# Designing a minibinder against an SseB N-terminal domain protein

A proline sits in a short loop between two helices of the target, an SseB protein N-terminal domain-containing protein. Its rigid, nonpolar ring is a landmark of the site explored here with a 67-residue minibinder. All the structures and binding effects below are inferred by computation, not observed.

Target sequence: MGARGRFPQSYENVPVRKALAVIAAEPTLENLAELLTAAKKGGLVVDVTGSDPGEVRLRIIGSTTGEAVLPLFTSMRALRAAVGGSAAGGGTRVQAIIVPGPEALGHIASADFVAVQFDPGTPHALVVARSHIEAALSER

Starting binder: MPGRADAAEARFLLDFLLANRLMGIPAFDPARMSDERYEALVRRLAAGLPEDDPELRELWREWRRRR

Predicted starting complex, target first:
Amino acid sequence: MGARGRFPQSYENVPVRKALAVIAAEPTLENLAELLTAAKKGGLVVDVTGSDPGEVRLRIIGSTTGEAVLPLFTSMRALRAAVGGSAAGGGTRVQAIIVPGPEALGHIASADFVAVQFDPGTPHALVVARSHIEAALSER
Amino acid sequence: MPGRADAAEARFLLDFLLANRLMGIPAFDPARMSDERYEALVRRLAAGLPEDDPELRELWREWRRRR
Repeated sequence: MGARGRFPQSYENVPVRKALAVIAAEPTLENLAELLTAAKKGGLVVDVTGSDPGEVRLRIIGSTTGEAVLPLFTSMRALRAAVGGSAAGGGTRVQAIIVPGPEALGHIASADFVAVQFDPGTPHALVVARSHIEAALSER
Repeated sequence: MPGRADAAEARFLLDFLLANRLMGIPAFDPARMSDERYEALVRRLAAGLPEDDPELRELWREWRRRR
């Protein structure tokens, strides 16, 4: 459990959190581009609870039709809020890595994820379809 | 409500509202919308007529009803 390389455990991707609020208020291609640009420049928290050394396991959220959605988080606090439910710290051990955004977003290819949901369980939670994630990753 | 948009912007907005319905309230079900109906909604969004379609109005209302 803990940060991976360049990001401390206290890391928060403030640009992404702010961009989530902007696109939620006004869903436009320009605001999506700003969100994904911010996500590619900073770090994102990935829930890897249950992983073993050398064997990464990703948390999966089910859509209402059973499709897989990849949760990504702007901070450890956002992750703990989503998985704790009660804010209690004594239950399941949370394992997370904080990695560059392109690496985090790239996990969408590791299963048949149909979308990413940023910061699930928060007022700024937002779903971005797989096609937009893939397009952003292709824009080197 | 967003105003008139080109086809790409309208398609994005419809996809965005439908995708976010999936994870929140209510659920997205792509099997319940024909290609013809989808394209008709895209055209109405592009023309700046979202308030004239009950389905688009409901999608927008659902989005604004954030929890």

The starting binder has no reliable predicted pose. Each mutant carries swaps in the binder and is compared with the parent sequence, the best design so far.

## The binder's helices and connecting loop

Does M23A/D35P strengthen binding to the target? No, predicted binding stays about the same. A23, in helix 1, only grazes target S63, Q117 and V127, and P35, in helix 2, makes no lasting contact. With no dependable starting pose, there are no old contacts to compare. Neither swap is kept.

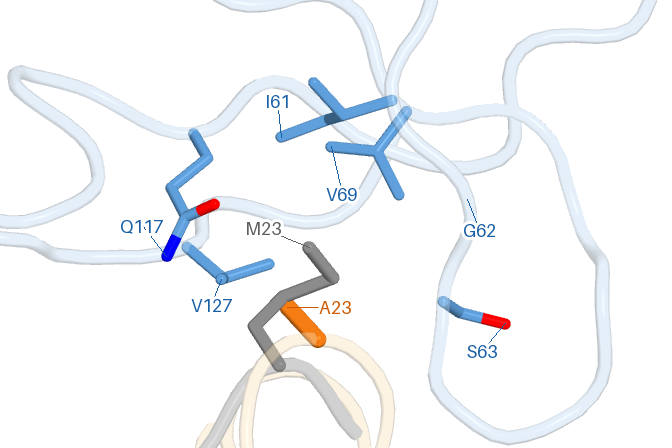
M23A near target I61, G62, S63, V69, Q117 and V127, with the old side chain gray, the new one orange and target residues blue. Each close-up shows one of several predicted models, with close polar atoms joined by dashes; only those that persist from model to model count as bonds in the text.

What is the effect of F12I/N20L on binding? Unfavourable: predicted binding suffers. Helix 1 trades an aromatic ring and a polar amide for aliphatic side chains. Neither version of the binder settles into a trustworthy pose, so contacts cannot explain the decline.

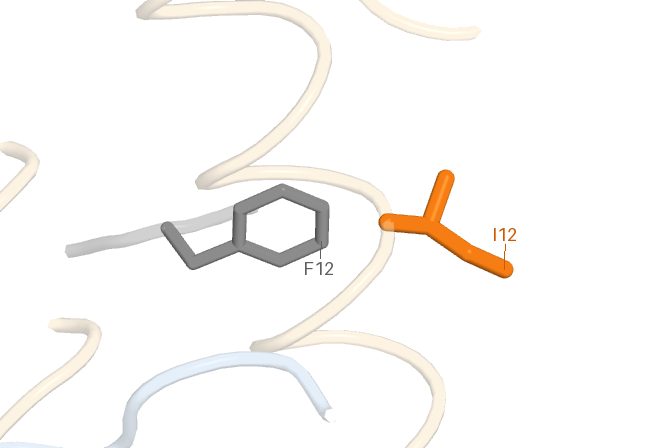
F12I, with the old binder laid onto the new pose and no target residue near enough to draw.

Does F12Q/M23Y sacrifice binding strength? Yes, predicted strength is lost. Position 12 becomes polar, and position 23 exchanges a flexible chain for a bulky ring. The pose is still uncertain, which leaves the cause open. The starting binder remains the parent sequence.

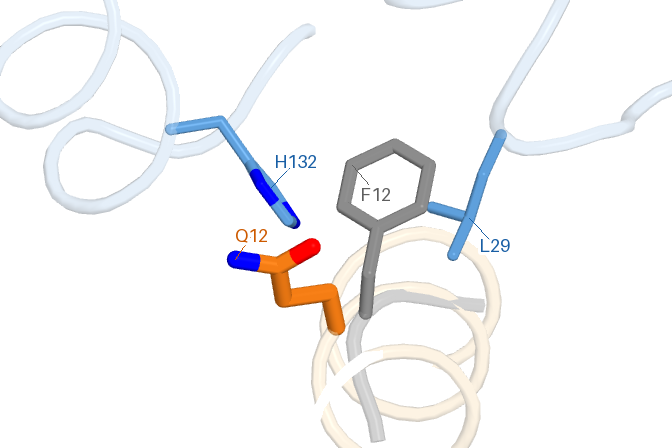
F12Q near target L29 and H132, with the old binder laid onto the new pose.

Does F28L/L41F raise binding? It does, by a large predicted margin, and the binder now takes a definite pose. F41, in helix 2, rests against target P27, while L28, in the loop, just brushes target A24 and L126. Aromatic faces pair well with proline rings, so F41 is a plausible contributor, though the smaller loop residue may also help. Both swaps enter the parent sequence.

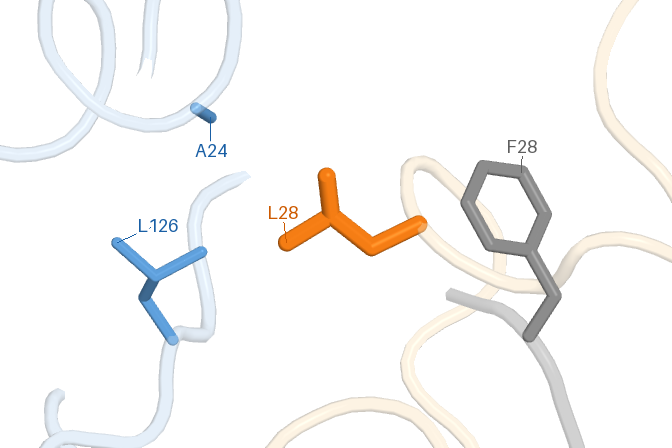
F28L near target A24 and L126, with the old binder laid onto the new pose.

Is A19R/F41L likely to strengthen, weaken or preserve binding? It weakens it greatly, by this estimate. Binder A19 only skimmed target V127, whereas R19 lies against target A129. Back as leucine, position 41 loses its hold on target P27.

The pose shifts: binder W63 reaches target A24 and L126, binder E9 stops packing against target T28, and binder I25 leaves target A125 and V127. This fits a role for the F41 ring, but the arginine could also have moved the binder.

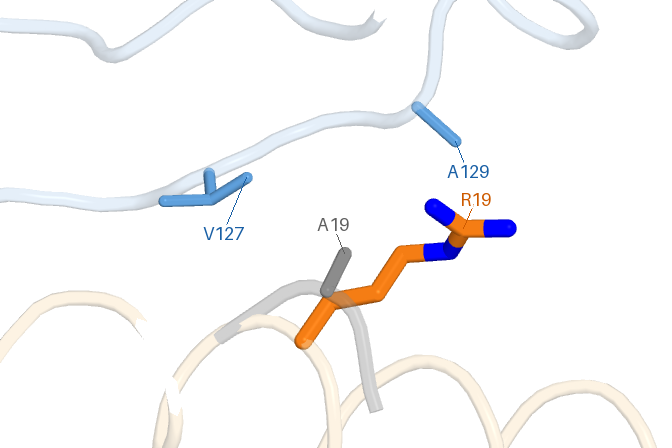
A19R beside target V127 and A129.

## The contact face of helix 1

Does E9L/M23F strengthen binding? No, predicted binding gets far weaker, and the pose becomes unreliable. Binder E9 lay against target T28 and L29 and hydrogen-bonded to the L29 backbone, which a leucine side chain cannot do. Binder M23 nestled among target I61, G62, S63, V69 and V127, where a rigid ring may fit less well than a pliable chain. Either swap could be responsible.

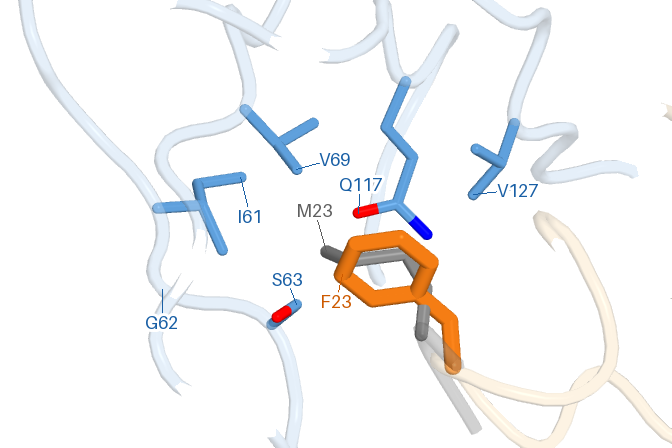
M23F among target I61, G62, S63, V69, Q117 and V127.

How does F12W/M23H affect binding? Very unfavourably: modelled binding drops sharply. W12 retains the contacts of F12 with target P27, T28, L29 and L32, and adds H132. H23, however, gives up methionine's close packing and only grazes target S63, T64, Q117 and V127. The pose moves, and target V127 gains binder A19 but loses I25. A polar ring may suit the methionine site poorly, although tryptophan's bulk cannot be ruled out.

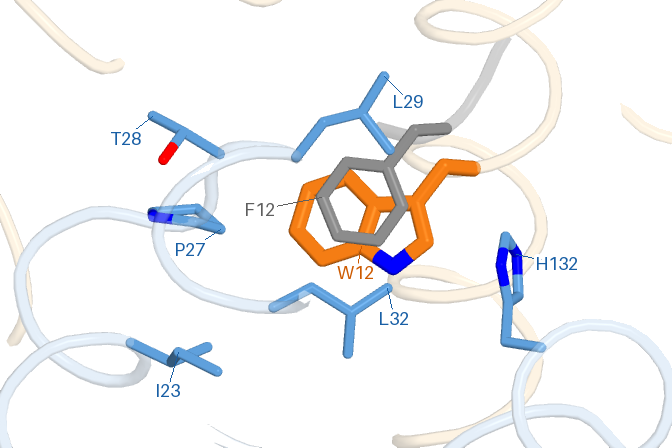
F12W beside target I23, P27, T28, L29, L32 and H132.

Does N20Q/A27S sacrifice binding strength? No, predicted strength improves. Like the asparagine before it, Q20 leans on target V127 and hydrogen-bonds to its backbone. Binder position 27 has no persistent contact in either form, while binder L22 newly meets target S63. The longer amide may let the helix sit more comfortably, but the contacts do not establish which swap helps. Both are carried into the parent sequence.

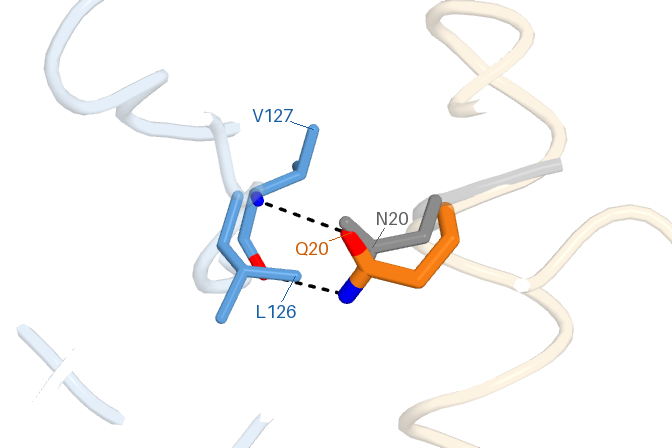
N20Q beside target L126 and V127.

Does F12R/L28I raise binding? It doesn't; it is predicted to lower it a great deal. F12 spread across target P27, T28, L29, L32 and H132, but R12 keeps only L29. I28 loses leucine's contact with target A24. Binder L13, F16 and L17 pick up new contacts, while E9 loses its hydrogen bond to the target backbone. A charged side chain probably covers this largely nonpolar patch poorly, though the loop swap may add to the cost.

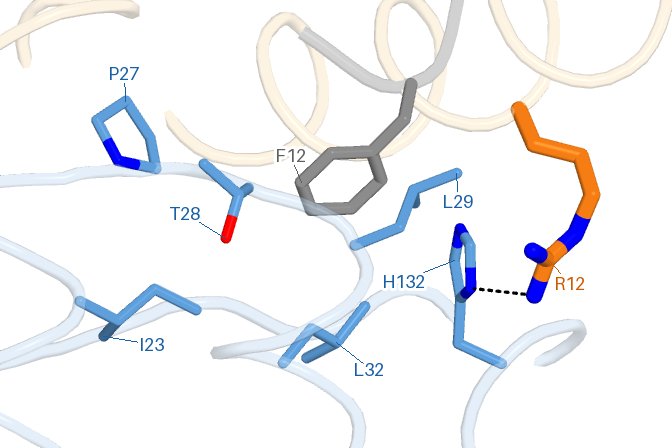
F12R beside target I23, P27, T28, L29, L32 and H132.

## Around the end of helix 1

Would G3S/L22A strengthen, weaken or preserve binding? It preserves it, by this estimate. Binder position 3 makes no stable contact before or after. A22 loses leucine's packing against target S63, and binder M23 slips off target Q117, but the hydrogen bonds from position 22 to target T64 survive. They use the binder's backbone, which may explain why a small side chain is tolerated. The parent sequence is unchanged.

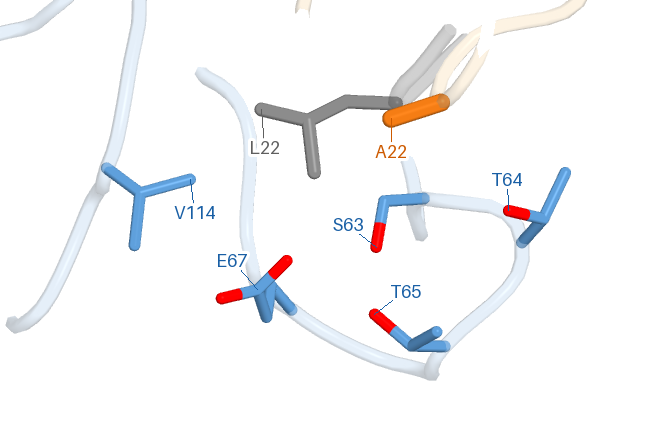
L22A near target S63, T64, T65, E67 and V114.

Does F16I/I25N strengthen binding? No, computed binding is much weaker. F16 bridged target I23, P27 and L126, whereas I16 hardly reaches P27 and V127. Binder I25 lay along target A125, L126 and V127, and N25 replaces that packing with a hydrogen bond to the A125 backbone. Neither this bond nor a new contact between binder L28 and target P27 appears to repay the lost nonpolar coverage.

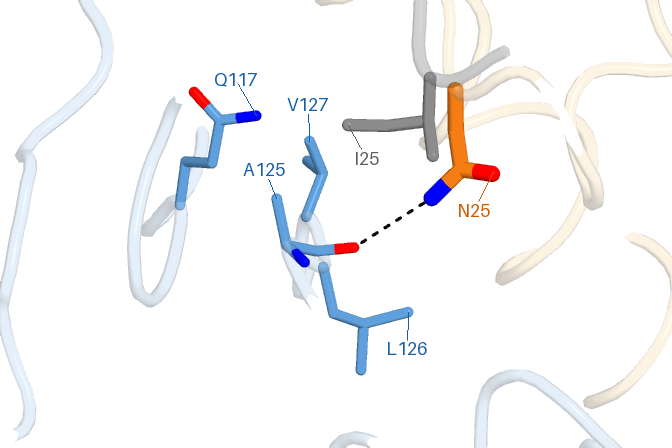
I25N beside target Q117, A125, L126 and V127.

What does L22A/V42I do to binding? The effect is unfavourable: predicted binding suffers. A22 again keeps its backbone bonds to target T64 and loses S63, and binder M23 again leaves target Q117. This time binder I25 also loses target V127. Since L22A was tolerated alongside G3S, V42I or the combination may be at fault. Any such effect seems indirect, as neither V42 nor I42 steadily touches the target.

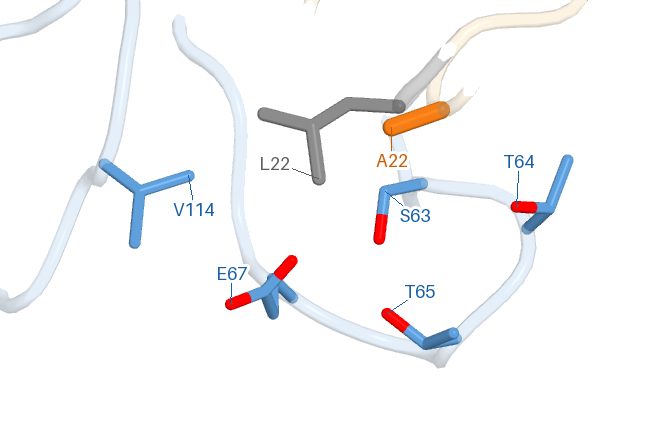
L22A with target S63, T64, T65, E67 and V114 around it.

Does L22Y/R44M sacrifice binding strength? Yes, a great deal of it, in the prediction. Y22 keeps target S63 and extends to E67, V114 and A115, but retains only the backbone-to-backbone bond with T64. In helix 2, R44 hydrogen-bonded to the backbone of target P27, while M44 finds no steady partner. The lost hydrogen bonding may outweigh the broader packing, or the tyrosine may itself fit awkwardly.

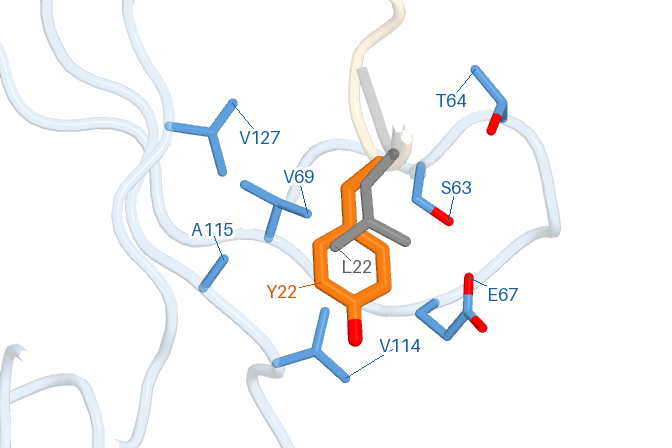
L22Y among target S63, T64, E67, V69, V114, A115 and V127.

## Along the target's exposed backbone

Does F16H/Q20V raise binding? It doesn't; predicted binding falls steeply. H16 still meets target P27 but loses phenylalanine's contacts with I23 and L126. Valine has no amide to bond with the target V127 backbone, and it loses the packing there too. Binder A19 gains V127, while E9, L13 and M23 shed contacts. Both swaps plausibly hurt, but their shares cannot be separated.

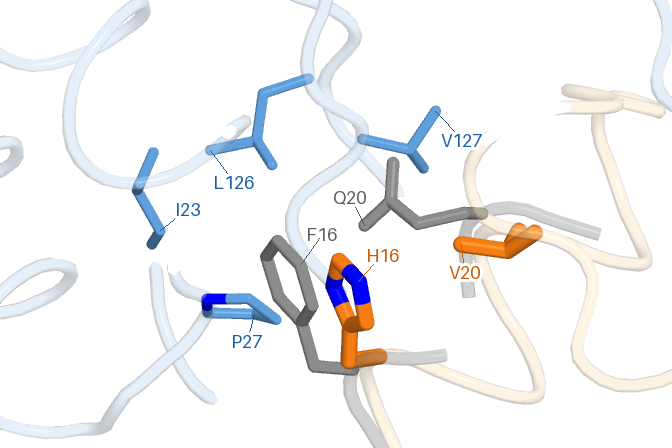
F16H/Q20V beside target I23, P27, L126 and V127.

Is Q20R/R21M expected to strengthen, weaken or preserve binding? It weakens it severely, by this estimate. Binder position 21 only brushes target T64 either way, but R20 loses glutamine's bond and packing with target V127. Binder F12, D15 and A19 gain contacts, while M23 leaves target G62 and binder I25 leaves target A125 and V127. Arginine can donate hydrogen bonds, so its failure to do so here suggests that length and shape matter too. R21M may also contribute.

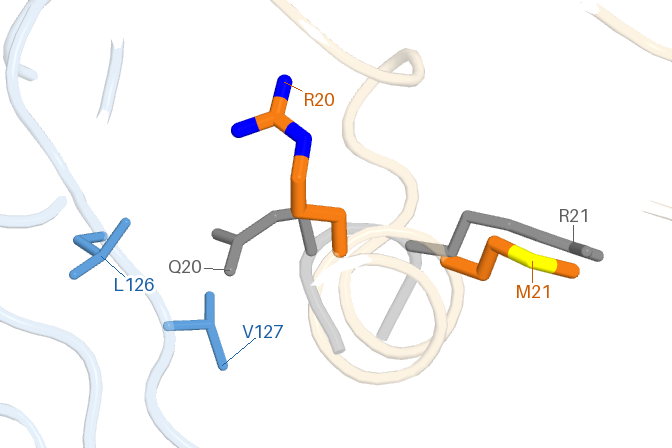
Q20R/R21M near target L126 and V127.

Does G24K/R37L strengthen binding? No, predicted binding gets weaker. K24, in the binder's loop, rests on target T64, which glycine scarcely reached. R37, in helix 2, hydrogen-bonded to the backbone of target A24 and A25, whereas L37 merely packs against A25. Losing those bonds is a likely cost, though replacing a flexible glycine could also strain the loop. Neither swap is kept.

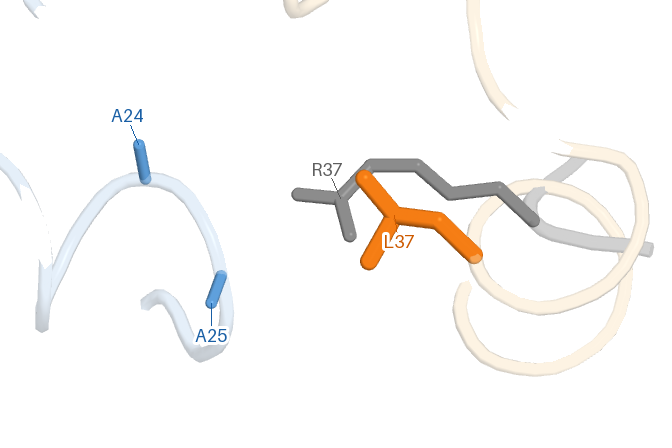
R37L beside target A24 and A25.

## The whole interface

Which design comes out best? The starting binder with N20Q/A27S/F28L/L41F, which has a confidently modelled interface and is predicted to bind far better than the start.

Final binder: MPGRADAAEARFLLDFLLAQRLMGIPSLDPARMSDERYEAFVRRLAAGLPEDDPELRELWREWRRRR

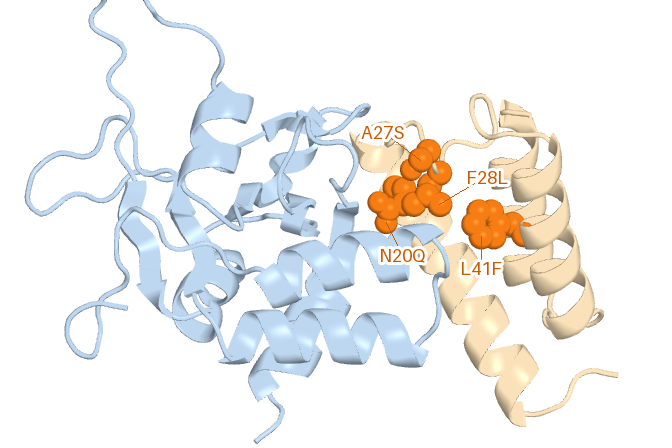
The final complex, with the target pale blue, the binder pale orange and side chains that differ from the start as orange spheres.

What does this target want from a binder? The predictions favor nonpolar packing around target P27, supplied by binder F12, L13, F16 and F41, with L28 on nearby target A24. They also favor a flexible methionine at binder position 23 against the target's strands, and an aliphatic I25 along target A125 to V127.

Around this packing, they favor polar side chains that reach the target's backbone: binder E9 to target L29, Q20 to V127, R37 to A24 and A25, and R44 to P27. Binder position 22 bonds to target T64 through its own backbone, and neither a smaller nor a larger side chain brought a predicted gain over leucine.

Because the swaps came in pairs, these preferences are inferences. The predictions argue against polar or charged residues at binder positions 12, 16 and 25, rings at 23, and swaps that give up hydrogen bonds to the target's backbone, even when new contacts appear elsewhere.